# Binder side chains at the surface of CutA

Our target was the divalent-cation tolerance protein CutA from Nitrobacteraceae.

Target sequence: MDQGEACVVMVTAPNKEEAERLAVATLEARLAACVQIQAITSHYWWDGKITSDAEQLLLFKTLPTKFAALRDLITSLHSYDTPEIIQLPVTAGAEKYLGWIRRETGA

Starting minibinder sequence: GERLPPPDLAALQGYMRAAQFLERALDTGDIERADARNIQGAVQRRADRLQARAPQSYEQDREDMEEIMRRLAGVKRQLDQ

The predicted pose of the binder on its target:
């Protein structure tokens, strides 16, 4: 049983235009089966101060084997020098949904 | 003429970096060729759409777009070998 076959990659983008560029380019490259985009407000420490920004959160449904290529394409297209790109394992999911992720990412 | 609007300029710069990433990754072997083909195709399609939307761009932006197209074509030739 392949329990770690899928993952969710979280990425934050500065605005909707960039988030959509990232989503469409990565989907066209078959590096994700789905990209969900949600407007968020981020609060974080920067230069000793708490800063607040409106951003876009992207959730990529993909495979661990695609992470390196996905990260590198996102990094290339992203306006931030050090974009937030993190992978979360899917420990379980509905079988048909996981199969769909595999098919759409070229597996 | 005037420069591309900020969102389109950001996209242009991203396509340049993506082309350069593909060149480096193929040179070092750090990418599966199937993934490289898919990325090259996706970036090419996005660059083509940007070019079609902004026919009257500032000369430097047009020159940058042409360079992107040259690099992507080179990547494609390498992948087709």

Every structure and binding outcome here was predicted by computer, and none was measured.

## The helices facing the target

We begin with R45W, whose predicted effect was a large loss of binding relative to the starting design. On binder helix 2, R45 had formed a salt bridge with target E28. With tryptophan, the model found no reliable binding arrangement, perhaps because a bulky neutral ring could not replace that charge pairing.

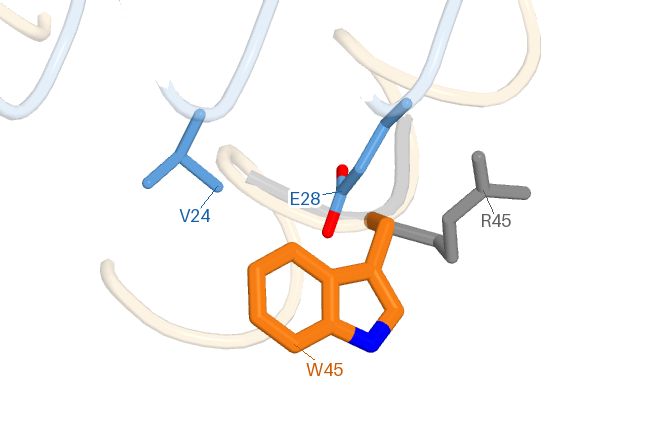
R45W overlaid on the earlier pose, with the old side chain gray, the new one orange, and target V24 and E28 blue. In every panel, a dashed line is a polar contact in that particular model; the description keeps to bonds found in a majority of the models.

As for P7L+F21Q+A42E, it was predicted to bind far more loosely. Binder P7 had touched target E17 and R21, F21 had rested on target D72, and A42 on target E28 and A29. No convincing complex remained. Glutamate beside E28 may have been repelled, but the three changes could not be separated.

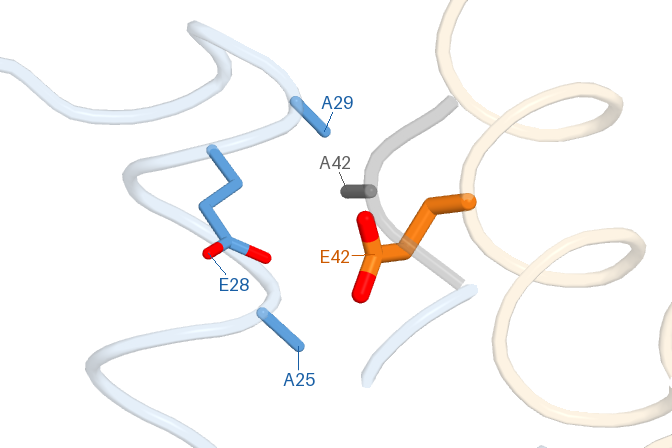
A42E with target A25, E28 and A29.

## Helix 3 and the contact helices

According to the model, M69K likely enhanced binding greatly, and it became the running best. Neither methionine nor lysine at this position on binder helix 3 kept steady contact with the target, so the contacts did not explain the gain.

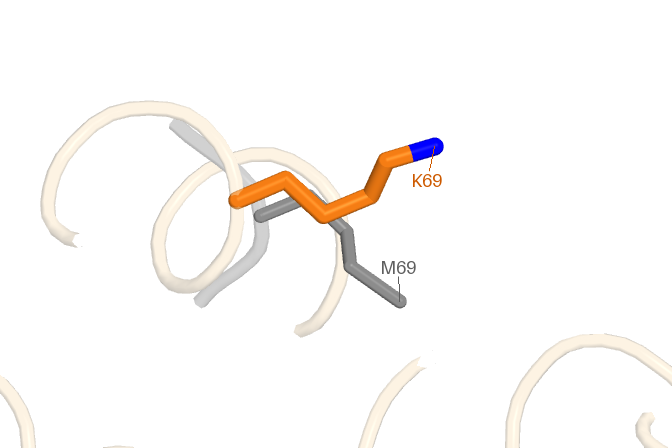
M69K, with no target residue near enough to draw.

For R17F+A42Y+R46Y, computed affinity fell far below the running best. Binder R17 had hydrogen-bonded to the backbone of target S76 and H78, while binder A42 and R46 both met target E28, the latter through a salt bridge. The mutant had no dependable placement, possibly reflecting lost polar contacts, crowding by the rings, or both.

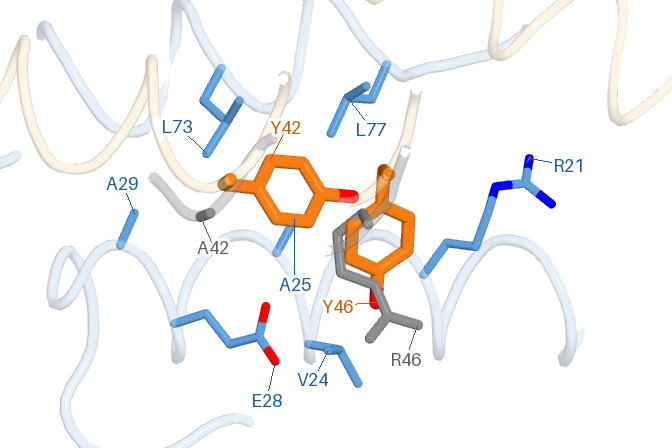
A42Y+R46Y with nearby target residues, including V24, E28 and A29.

One would expect A18K+N38L+R49K to bind far more weakly than the running best. Binder A18 had grazed target L73, S76 and L77, N38 had leaned on target A29, and R49 had paired with target E28. The new contacts were uncertain. Lysine might have fitted poorly beside those leucines, though it was never tried alone.

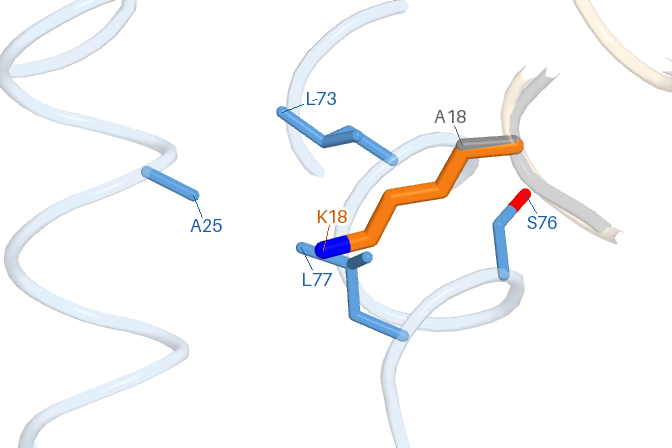
A18K overlaid on the earlier pose, with target A25, L73, S76 and L77.

G14T+F21K+D35L greatly weakened predicted binding. Binder G14 had skimmed target S76 and L77, F21 had lain against target D72, and D35 had formed a salt bridge with target K66. The model could not settle on a complex. Added bulk, a lost ring and a lost negative charge were all plausible causes.

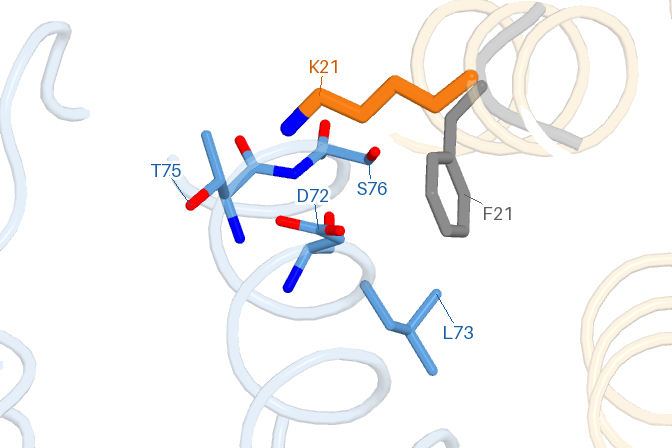
F21K overlaid on the earlier pose, with target D72, L73, T75 and S76.

The modelled effect of R17Q was sharply reduced binding. This time the arginine that reached the backbone of target S76 and H78 was changed alone, and no reliable arrangement survived. Glutamine can also donate hydrogen bonds, so arginine's length or charge probably mattered.

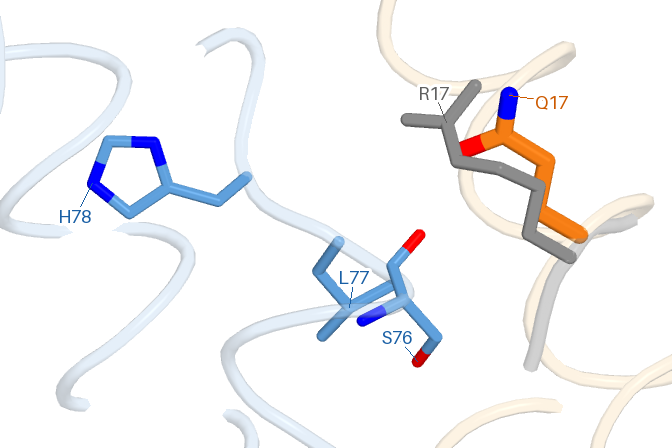
R17Q with target S76, L77 and H78.

## Along the target helix from E17 to A29

Turning to R46S, the mutant was predicted to bind more tightly, and the change joined M69K in the running best. Binder R46 had lain against target V24 and paired with E28, whereas serine only brushed target A25 and E28. Losing contacts did not explain a gain, although with binder R45 and R49 also available to E28, another arginine may have crowded the site.

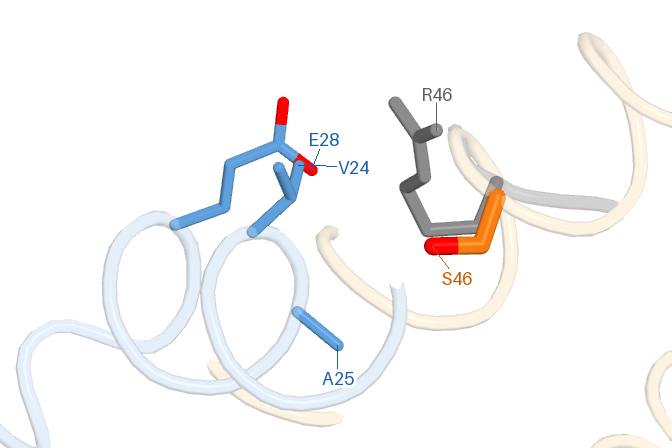
R46S with target V24, A25 and E28.

By the model's account, A11D likely diminished binding a great deal. Binder A11 had rested against target R21. Aspartate kept that contact and added a salt bridge, and binder L4 now reached target P14 and S79. But the new carboxylate also sat near target E17. Repulsion, together with the cost of stripping water from a charge, may have outweighed the added contacts.

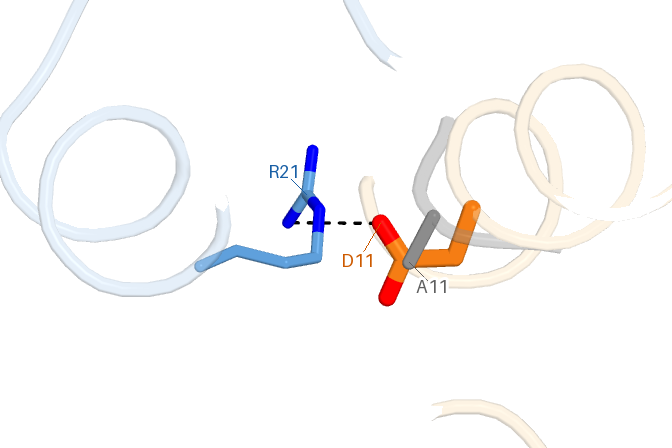
A11D with target R21.

With A10R, predicted affinity roughly matched the running best, and alanine stayed. It had only grazed target R21, and arginine only grazed target N15 and S79, suggesting a peripheral position with room to spare.

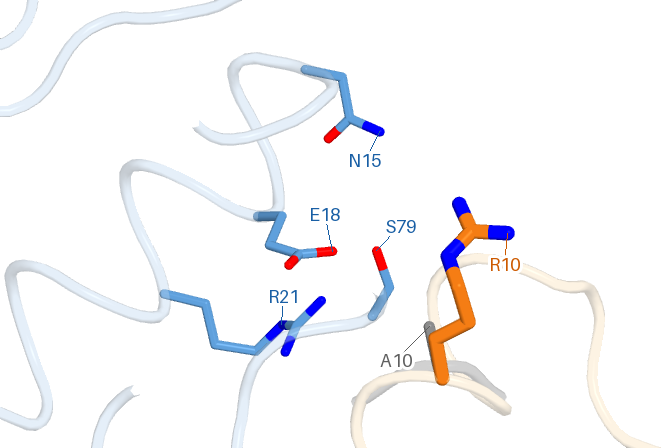
A10R with target N15, E18, R21 and S79.

## Across helices 1 and 2

One would expect P7N+F21M+D30S to bind more tightly than the running best, and all three changes were carried forward. Binder P7 had by now only skimmed target E17 and R21, while asparagine settled against E17 with a hydrogen bond. Methionine kept phenylalanine's contact with target D72 and also reached L73, a natural partner for a flexible nonpolar chain. Binder loop position 30 had no steady contact before or after. Either new interaction could have helped, but neither was isolated.

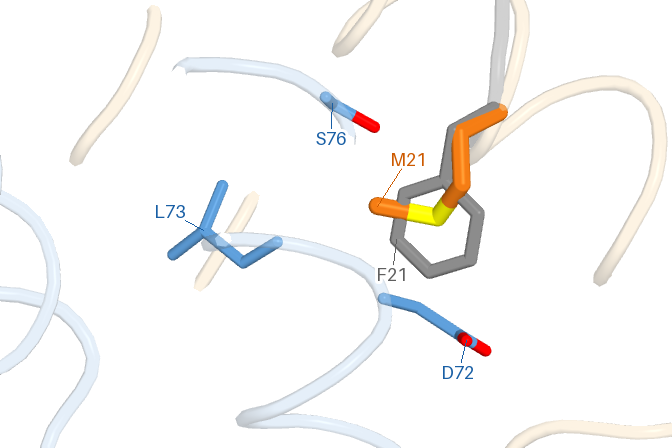
F21M with target D72, L73 and S76.

N7T+M21N+N38V severely weakened modelled binding. Binder N7 had hydrogen-bonded to target E17, M21 had touched target D72 and L73, and N38 target A29. No trustworthy complex emerged. Threonine and valine branch close to the backbone and tend to suit helices poorly, while asparagine lacks methionine's nonpolar reach, so any of them might have contributed.

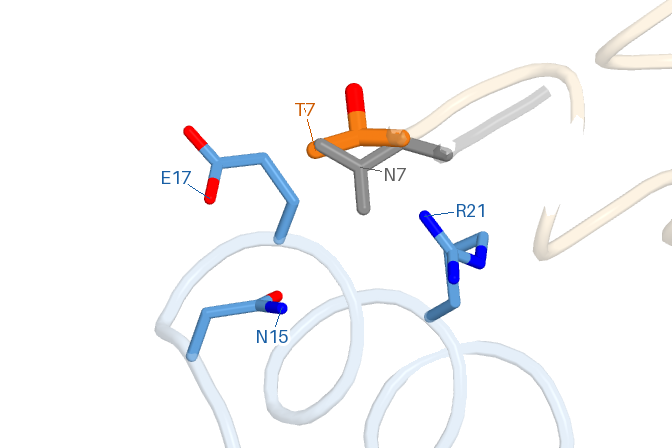
N7T with target N15, E17 and R21.

The predicted effect of Y15W+A42R+V43L was a steep drop in binding. Binder Y15 had rested on target R21 and L77, A42 on target E28 and A29, and V43 had brushed target L73. All three side chains grew, and the binder could no longer be placed with confidence. Crowding seemed plausible, since acidic, aromatic and basic replacements for A42 had all accompanied large losses, though always alongside other changes.

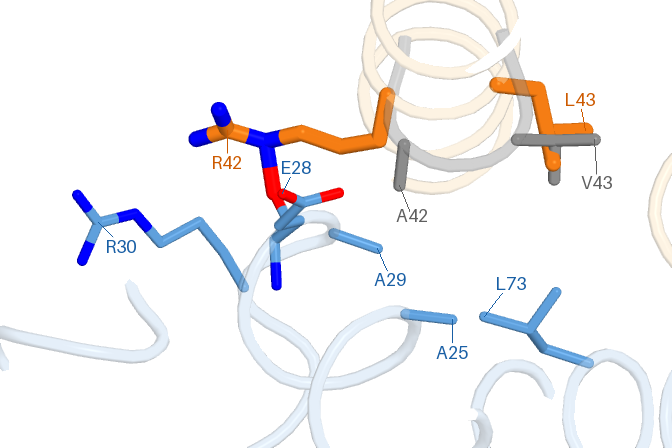
A42R+V43L with target A25, E28, A29, R30 and L73.

## A binder loop and the target helix from K66 to L77

As for Q56F, it was predicted to bind much like the running best and was not kept. Neither side chain in this binder loop touched the target steadily, so the added ring apparently had nothing to engage.

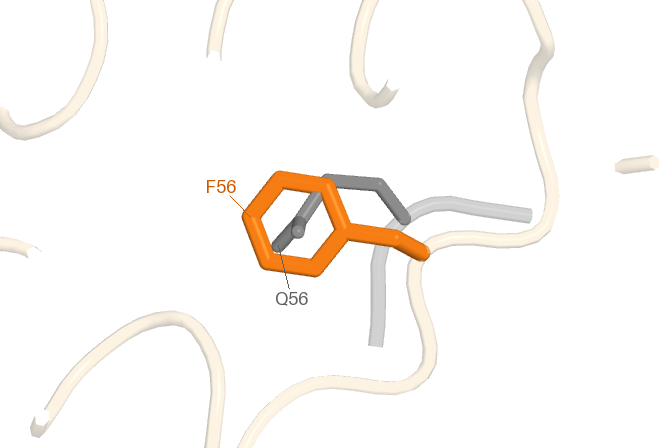
Q56F, with no target residue near enough to draw.

From what the model said, D35R likely diminished binding drastically. Binder D35 had formed a salt bridge with target K66, and reversing its charge left no credible complex. Placing a positive group opposite lysine presumably turned attraction into repulsion.

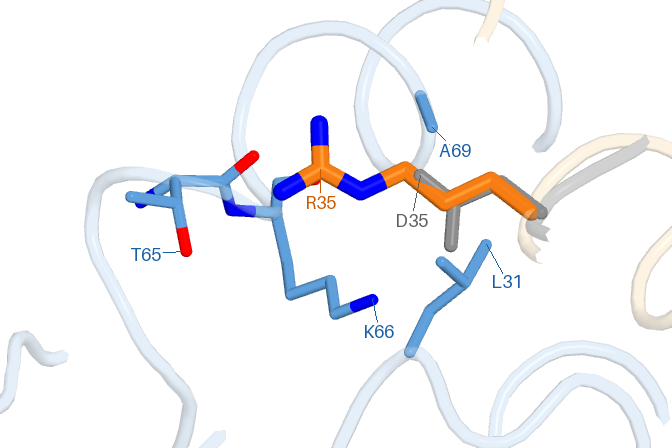
D35R overlaid on the earlier pose, with target L31, T65, K66 and A69.

For R17F+D35W+I39L, computed affinity decreased greatly. The changes removed the binder groups that had bonded to the target backbone at S76 and H78 and paired with K66. They also reshaped binder I39, which had nestled against target L31 and L73. The mutant's placement was unresolved. Because positions 17 and 35 had each been sensitive alone, this told us little about leucine at 39.

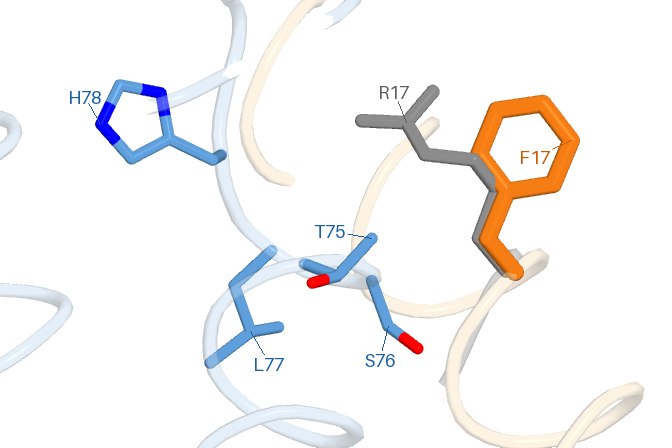
R17F overlaid on the earlier pose, with target T75, S76, L77 and H78.

One would expect M21K to bind more weakly than the running best. Lysine kept methionine's contact with target D72 but lost L73, and made no salt bridge despite the neighboring acid. Binder I39 also lost target L73, while binder N38 gained target R30. Nonpolar contact around L73 seemed more valuable than an opposite charge near D72.

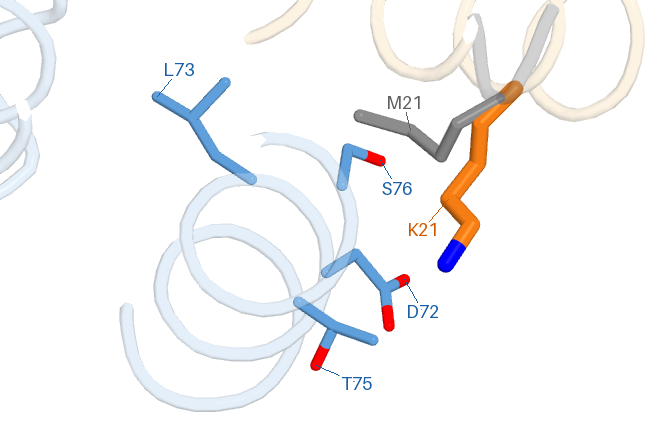
M21K with target D72, L73, T75 and S76.

## Along the middle of the contact helices

Q44N left predicted binding essentially unchanged, and glutamine stayed. Neither amide on binder helix 2 made lasting contact with the target, which probably made the shortening harmless.

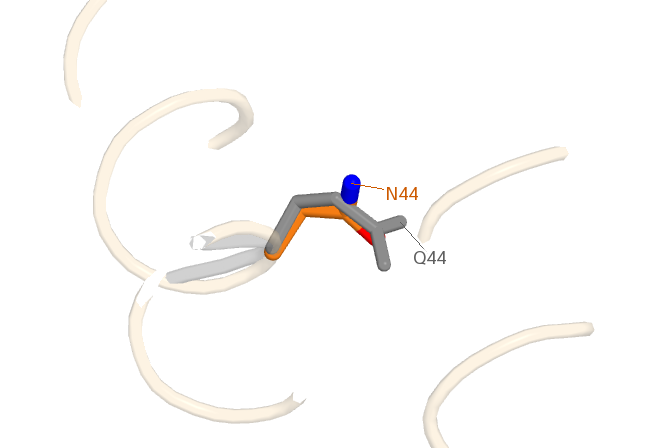
Q44N, with no target residue near enough to draw.

With Y15L, modelled binding was comparable to the running best, which kept its tyrosine. The ring had lain against target R21 and L77, whereas leucine merely grazed L77. Meanwhile, binder A42 gained contact with target A25, and binder R45 settled against target E28. Those adjustments may have offset the loss.

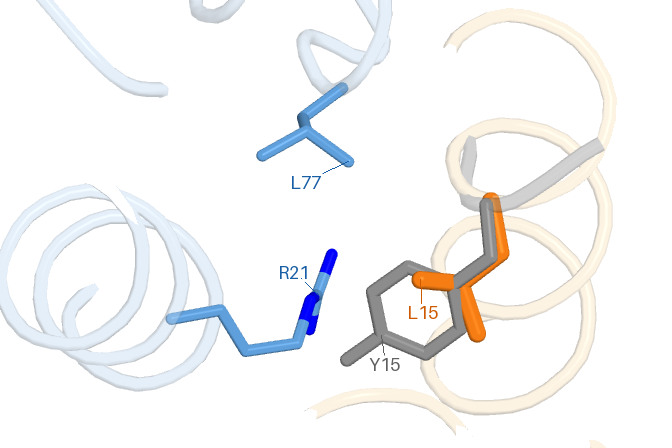
Y15L with target R21 and L77.

## The whole interface

The best design overall was P7N+F21M+D30S+R46S+M69K. It was predicted to bind far better than the start, with a confidently modelled interface.

Its sequence: GERLPPNDLAALQGYMRAAQMLERALDTGSIERADARNIQGAVQRSADRLQARAPQSYEQDREDMEEIKRRLAGVKRQLDQ

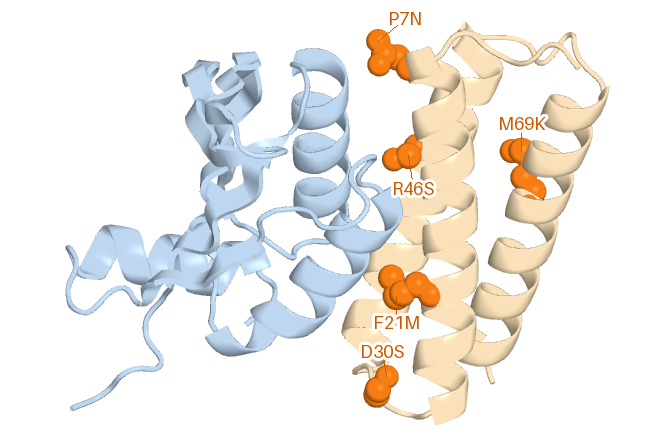
The final complex, with the target pale blue, the binder pale orange, and side chains differing from the start as orange spheres.

So what did this target want from a binder? The predictions most clearly favored three charged binder residues: R17 for the target backbone at S76 and H78, D35 for target K66, and R45 for target E28. Changing each alone was very costly. Binder R49 also paired with E28, yet at position 46 a small serine was preferred to another arginine.

Around those anchors, the favored design placed nonpolar M21 and I39 against target L73, and a hydrogen-bonding N7 beside target E17, though the asparagine's benefit was never isolated. It kept small alanines at binder positions 11 and 42, and position 15 accepted either tyrosine or leucine. Lysine at binder position 69 was strongly favored, for reasons the contacts did not reveal.

The predictions argued against an acid at binder position 11, a positive charge at 21 or 35, and, less certainly, bulk at 42. Even a new salt bridge could accompany weaker predicted binding, so each charge had to be judged together with its neighbors.